# Design review: a minibinder for Drosophila high mobility group B protein 2

The starting design was a 76-residue minibinder that rested its third and fourth helices against Drosophila high mobility group B protein 2. All structures and binding effects described here were computed, not measured.

Target sequence, possibly a single domain: MNDTFKKLPVNPYFIFLAQFREYLEKRGVRNIKVTTVARAAGKKWRQMSCSQKAAYIESAQMNREARKRIHTIKTEV

Starting design: SLRKKLFNLMKKIVKNRVDEKEFRKYAKKFVKKNPSLKKSSVEVLVILYRGFIDGGRGVESDDAIEDFVNAFFSMV

Computed backbone of the complex, before any changes:
């Protein structure tokens, strides 16, 4: 598995951003300027309702808890 | 490393609660001091910081800073 650097984000926006970029990749959207992608993701996030954002906020909390368990294991070294 | 330099900058930014307008000044300096980065990286940094603030208000940990750094280098 090649995702050792792809720790699950603990900031809700970056969970959303990762999904937004994955969606674009699955749709075959390529060769788009990184500023355009960043700007579009930011615009979409700001347009989302509190309920739409809540799923990302909950996922971020779950990821924070997961990182705490990993951090505890690493401190035994 | 460039990742470590950006991480350290963001630690200062978060500690001082730098707003988006002021952050652009830091982003310009960072890109100027690191010419391997395109000038367009300034705008990417600023846009990502806006998202960082919007998504992480009240919780700005080292893990959240790592999210920012990872996102930036995945895009540039």
């Amino acid at each position: 598995m090649n995702d050792t650097f792809k720790k699950l984000p603990v900031n809700p926006y970056f969970i959303f951003l990762a999904q937004f970029r994955e969606y674009l990749e699955k749709r075959g959207v390529r060769n788009i300027k990184v500023t355009t992608v960043a700007r579009a993701a930011g615009k979409k996030w700001r347009q989302m309702s509190c309920s739409q954002k809540a799923a990302y906020i909950e996922s971020a909390q779950m990821n924070r808890e997961a990182r705490k368990r990993i951090h505890t294991i690493k401190t035994e070294v | 490393s460039l990742r470590k330099k950006l991480f350290n900058l963001m630690k200062k930014i978060v500690k001082n609660r730098v707003d988006e307008k002021e952050f652009r000044k830091y982003a310009k300096k960072f890109v100027k001091k690191n010419p391997s980065l395109k000038k367009s990286s300034v705008e990417v940094l600023v846009i990502l910081y806006r998202g960082f603030i919007d998504g992480g208000r009240g919780v700005e940990s080292d893990d959240a800073i790592e999210d920012f750094v990872n996102a930036f280098f995945s895009m540039v």

On binder helix 3, Glu43 and Val44 lay against target Thr35, Ile47 against target Ala38 and Arg39, and Arg50 beside the like-charged target Arg46. Binder Phe52, Asp67, Phe68 and Ala71 gathered around target Phe14. Near the end of helix 4, Ser74 hydrogen-bonded to target Arg21, and Met75 covered target Val34, Val37 and Ala38.

## 1. p.Ser74Trp + p.Met75Gln

This pair was predicted to diminish binding. Trp74 leaned on target Arg21 without serine's hydrogen bonds, while Gln75 touched target Arg21 and Val34 but left Val37 and Ala38. Either the lost bonds or a polar amide on a nonpolar patch could have been responsible.

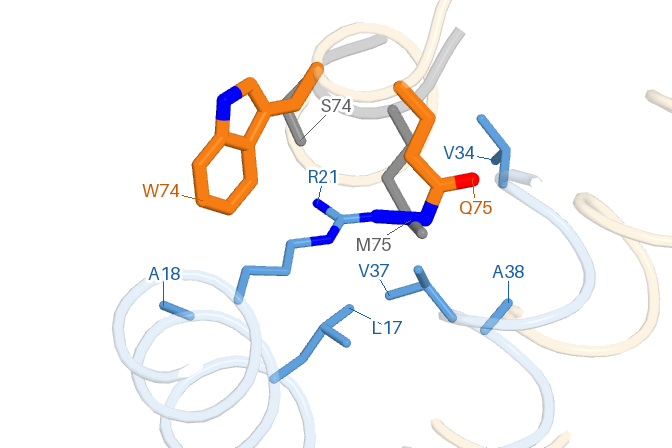
Substitutions p.Ser74Trp + p.Met75Gln, with old side chains in gray, new ones in orange, and target residues including Arg21, Val34, Val37 and Ala38 in blue. Throughout, dashed lines are the polar contacts of just the one model drawn; only those that persist from model to model count as bonds in the text.

## 2. p.Ile47His + p.Val59Glu

The design scored above the starting sequence and became the baseline. His47 kept isoleucine's contacts with target Ala38 and Arg39. In the binder loop, Val59 had only grazed target Arg64, whereas Glu59 formed a salt bridge with it. That charge pairing may have helped, though neither substitution was tested alone.

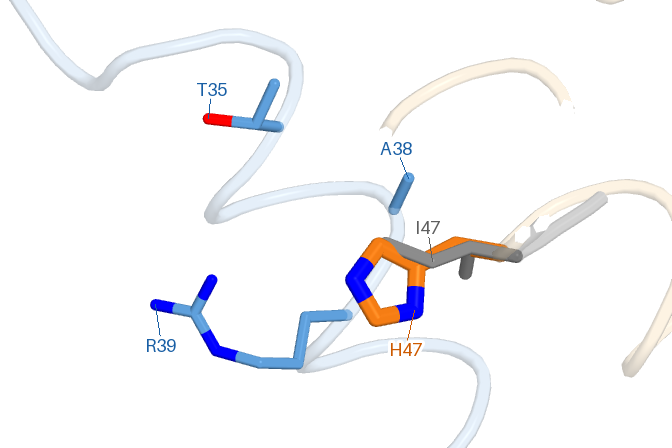
Substitution p.Ile47His beside target Thr35, Ala38 and Arg39.

## 3. p.Gly55Val + p.Asp67Lys + p.Phe68Val

These substitutions were computed to be strongly unfavorable, and the binder could not be placed reliably. Asp67 had hydrogen-bonded to the backbone of target Val10 and Asn11 and paired with target Arg67, roles that a positive lysine would fill poorly. Shrinking Phe68 beside target Phe14 or enlarging Gly55 may also have contributed.

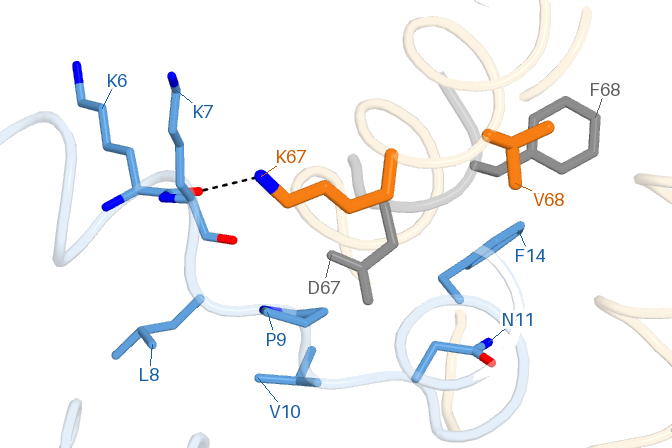
Substitutions p.Asp67Lys + p.Phe68Val with target Pro9, Val10, Asn11 and Phe14.

## 4. p.Glu60Asp + p.Glu66Ala + p.Ser74Asp

This design was predicted to bind more tightly, and all three substitutions joined the baseline. Loop position 60 made no lasting contact either way, and Ala66 gave up a salt bridge, by then with target Arg67. Asp74 kept only the backbone hydrogen bond to target Arg21, although its charge may have suited that arginine. Binder Asn70 and Arg3 approached target Lys6, while Glu59 lost its bridge. These contacts did not clearly explain the gain.

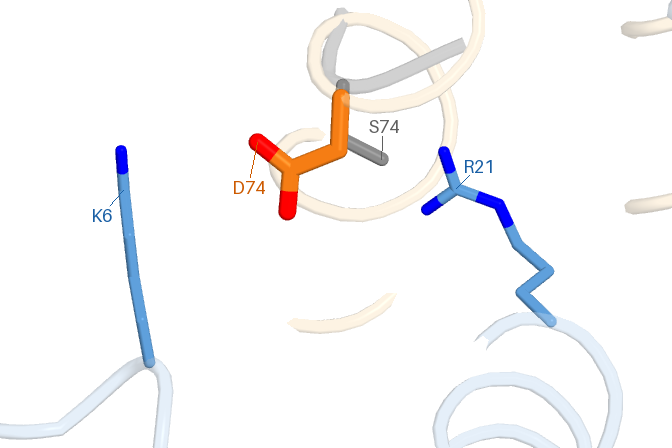
Substitution p.Ser74Asp with target Lys6 and Arg21.

## 5. p.Arg50Asp + p.Phe52Met

The pair scored below the baseline. Asp50 replaced a likely repulsion from target Arg46 with a salt bridge, and Met52 preserved both the backbone hydrogen bond to target Asn11 and the contact with target Phe14. Binder Leu48 and Asp54 also gained contacts, so the modelled interface offered no evident reason for the decline.

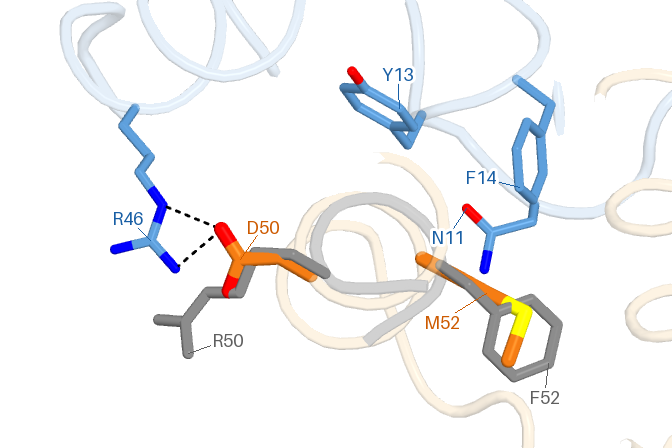
Substitutions p.Arg50Asp + p.Phe52Met near target Asn11, Tyr13, Phe14 and Arg46.

## 6. p.Arg3Lys + p.Gly55Ser

Weaker binding was predicted for this design. Lys3, on helix 1, no longer approached target Lys6, and binder Asn70 also lost that contact. Where glycine had hardly reached the target, Ser55 hydrogen-bonded to target Asn11 and the Tyr13 backbone and pressed against Trp45. Fitting a side chain there may have cost more than those bonds returned.

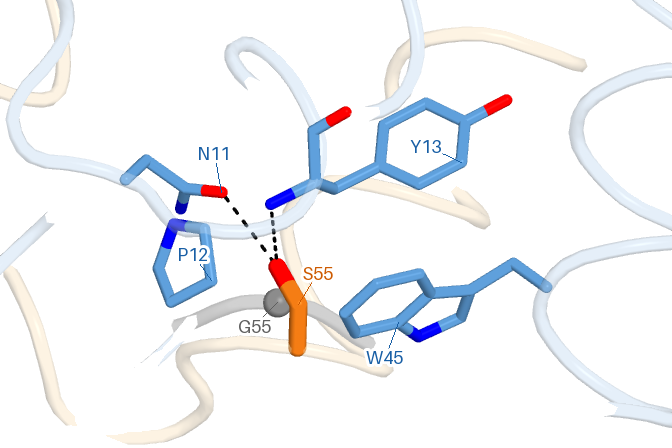
Substitution p.Gly55Ser among target Asn11, Pro12, Tyr13 and Trp45.

## 7. p.Val44Arg + p.Asp54Trp

Together these were predicted to diminish binding sharply. Arg44 kept valine's contact with target Val34 but lost Thr35. Trp54 spread over target Gly42, Trp45 and Arg46, sacrificing aspartate's salt bridge to that arginine. Both changes made helix 3 more positive, probably a poor match for this basic surface.

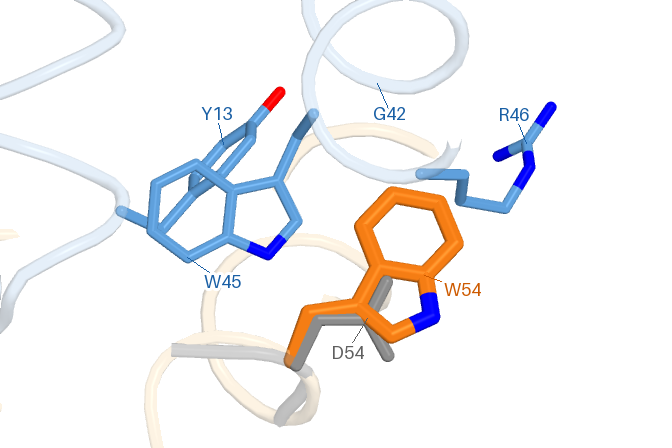
Substitution p.Asp54Trp with target Tyr13, Gly42, Trp45 and Arg46.

## 8. p.Arg3Ala + p.Asp67Tyr

The design scored far below the baseline. Ala3 removed a positive charge near target Lys6. Tyr67 still lay against target Pro9 and Phe14 but lost the hydrogen bonds to the Val10 and Asn11 backbone, and binder Asp74 released target Arg21. A bulky ring presumably could not reproduce the compact carboxylate's bonding geometry.

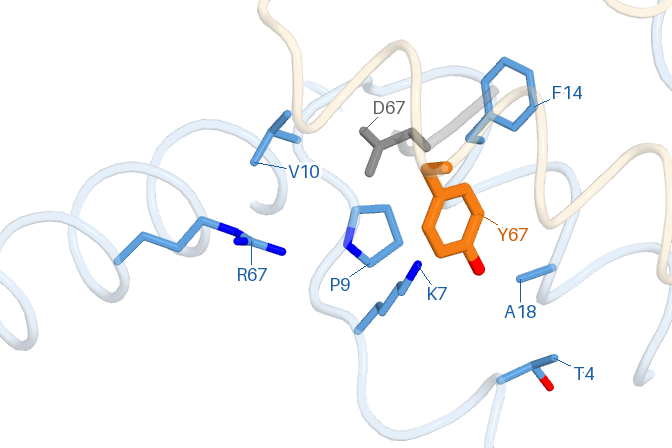
Substitution p.Asp67Tyr with target residues including Pro9, Val10, Phe14 and Arg67.

## 9. p.Phe52Met + p.Asp63Gly + p.Ala66Glu

This combination was computed to be roughly neutral and was not retained. Met52 again reproduced phenylalanine's contacts. Gly63 largely withdrew from target Val10 and lost the salt bridge to target Arg67, but Glu66 bridged to that arginine instead, so one helix 4 acid may have compensated for another.

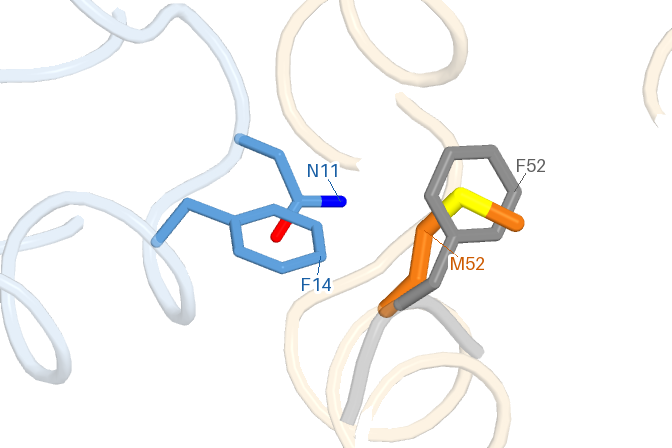
Substitution p.Phe52Met beside target Asn11 and Phe14.

## 10. p.Arg50Asp + p.Phe52Met + p.Ser61Pro

The design scored about level with the baseline, which stayed in place. As in design 5, Asp50 paired with target Arg46 and Met52 held target Asn11 and Phe14. Neither serine nor proline at 61 made steady contact, so proline apparently offset the earlier penalty indirectly, perhaps by stiffening the binder loop, where Arg57 now reached target Pro12.

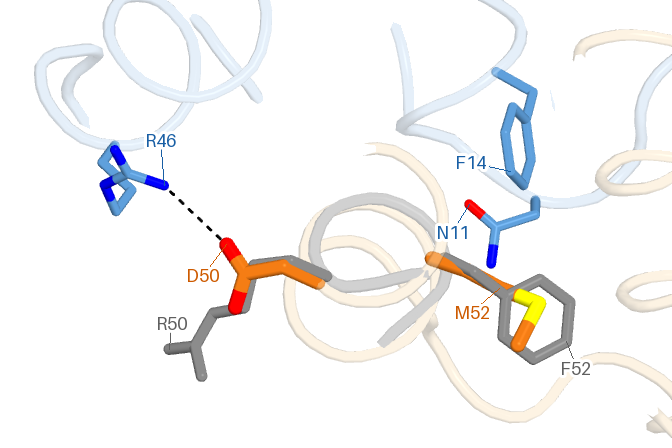
Substitutions p.Arg50Asp + p.Phe52Met with target Asn11, Phe14 and Arg46.

## 11. p.Leu48Val + p.Gly51Ile

This pair was predicted to bind far more weakly, with no dependable model of the complex. Leu48 had lightly brushed target Phe14 and Leu17, and Gly51 target Asn11 and Tyr13. Glycine may have allowed a close approach that isoleucine blocked, and the β-branched replacements could also have destabilized helix 3.

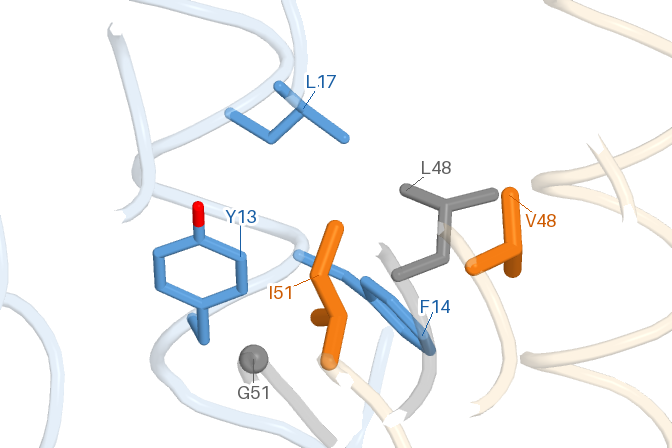
Substitutions p.Leu48Val + p.Gly51Ile with target Tyr13, Phe14 and Leu17.

## 12. p.Asp63Leu + p.Ala64Val + p.Asp67Asn

The computed effect was highly unfavorable. Leu63 forfeited the salt bridge to target Arg67, and Val64, like alanine, only skimmed the target. Asn67 retained the hydrogen bonds to the backbone of target Val10 and Asn11, suggesting that the trouble lay in removing negative charge from helix 4.

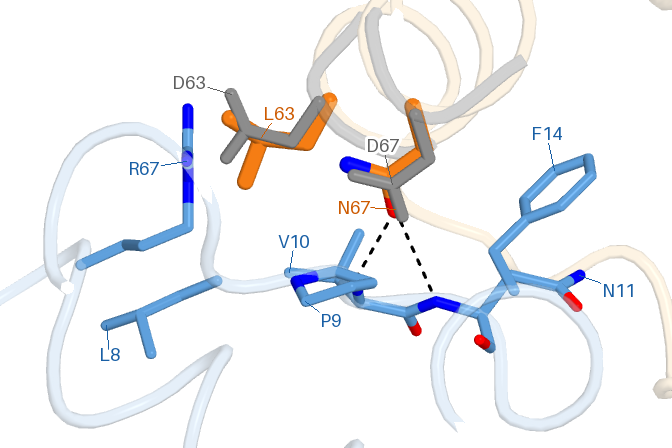
Substitutions p.Asp63Leu + p.Asp67Asn near target Pro9, Val10, Asn11, Phe14 and Arg67.

## 13. p.His47Glu + p.Gly51Leu + p.Met75Ser

A large drop in binding was predicted, and no trustworthy bound arrangement emerged. His47 had rested on target Ala38 and Arg39, and Met75 on target Arg21, Val34, Val37 and Ala38, a patch serine could hardly cover. As in design 11, Gly51 was enlarged, making crowding a plausible but unisolated cause.

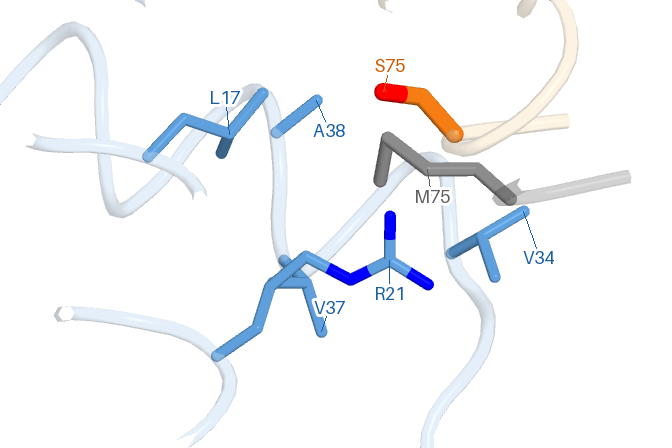
Substitution p.Met75Ser with target Leu17, Arg21, Val34, Val37 and Ala38.

## 14. p.Phe52Val + p.Asp67Asn

This design was predicted to bind much more weakly. Val52 still touched target Phe14 but lost the backbone hydrogen bond to target Asn11. Asn67 again kept aspartate's hydrogen bonds without its charge. Either a shifted backbone at 52 or the neutral side chain at 67 could have accounted for the loss.

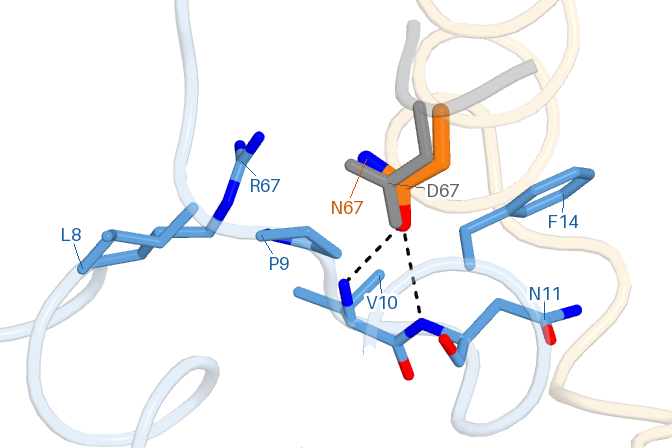
Substitution p.Asp67Asn beside target Pro9, Val10, Asn11, Phe14 and Arg67.

## 15. p.Phe52Val + p.Phe68Tyr

The pair scored far below the baseline. Both positions stayed against target Phe14, but Val52 again lacked the bond to target Asn11 that phenylalanine and methionine had supported. The recurrence suggested that a short, branched side chain fitted poorly there, although burying the Tyr68 hydroxyl may also have been costly.

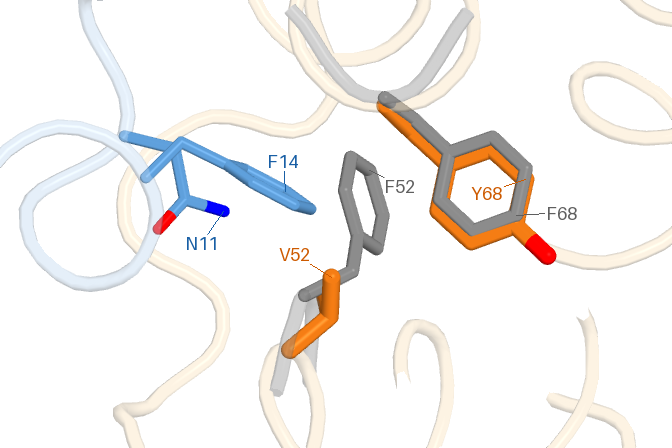
Substitutions p.Phe52Val + p.Phe68Tyr beside target Asn11 and Phe14.

## 16. p.Val44Phe + p.Asp54Glu + p.Asp74Ile

These substitutions were computed to be unfavorable. Phe44 extended beyond target Val34 and Thr35 to Ala38, which binder Met75 gave up, hinting at competition for space. Glu54 preserved the salt bridge to target Arg46, whereas Ile74 lost both the negative charge and the backbone hydrogen bond to target Arg21.

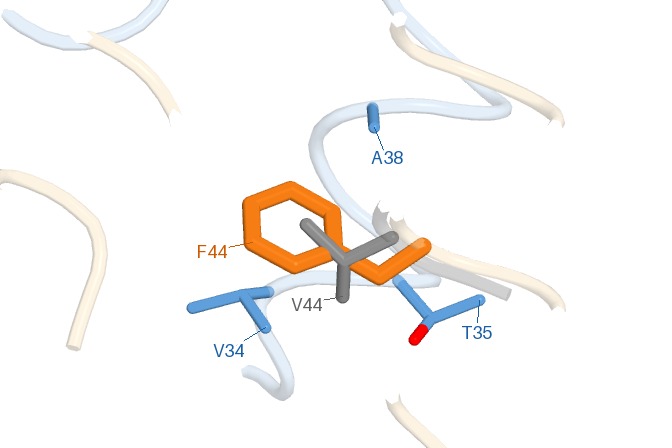
Substitution p.Val44Phe with target Val34, Thr35 and Ala38.

## 17. p.Leu48Ile + p.Arg50Tyr + p.Arg57Glu

The combination was predicted to diminish binding greatly. Ile48 made only glancing contacts around target Phe14, Tyr50 removed the like charge near target Arg46 but scarcely engaged it, and loop position 57 still had no stable partner. The contacts left so large a loss unexplained, though β-branching at 48 had also featured in design 11.

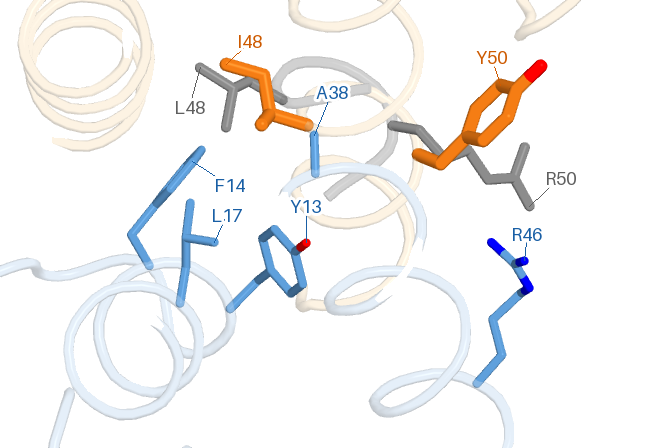
Substitutions p.Leu48Ile + p.Arg50Tyr with target Tyr13, Phe14, Leu17, Ala38 and Arg46.

## The final design and what the target wants

Design 4 was the best overall. Its accumulated substitutions, p.Ile47His + p.Val59Glu + p.Glu60Asp + p.Glu66Ala + p.Ser74Asp, were together predicted to boost binding over the start, and its interface was modelled with confidence.

Final design: SLRKKLFNLMKKIVKNRVDEKEFRKYAKKFVKKNPSLKKSSVEVLVHLYRGFIDGGRGEDSDDAIADFVNAFFDMV

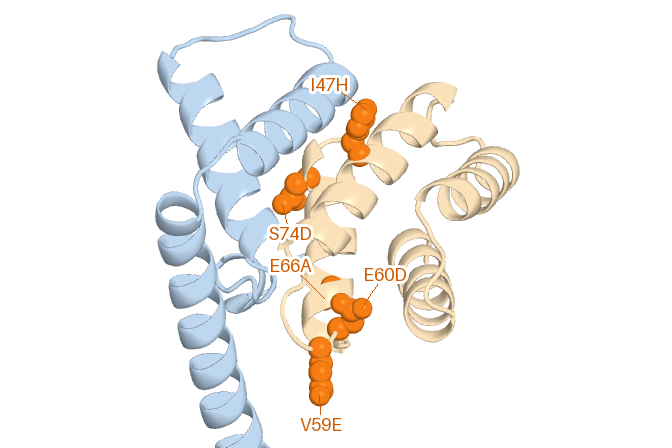
The final complex, with the target in pale blue, the binder in pale orange and side chains that differ from the start as orange spheres.

Because substitutions came in groups, preferences at single positions remained inferences. The predictions favored a nonpolar cluster of binder Phe52, Phe68 and Ala71 around target Phe14, with the position 52 backbone bonded to target Asn11; methionine at 52 was tolerated in some combinations. They also favored binder Val44, His47 and Met75 over the target surface from Val34 to Arg39.

Around these patches, the predictions preferred binder acids: Asp67 at the backbone of target Val10 and Asn11, Asp54 facing target Arg46, Asp74 near target Arg21, and a carboxylate at 63 or 66 for target Arg67.

They disfavored designs that replaced binder Asp67, even with asparagine, enlarged Gly51 or Gly55, put β-branched residues at 48 or 52, or made position 75 polar. Extra contacts alone did not reliably improve predicted binding.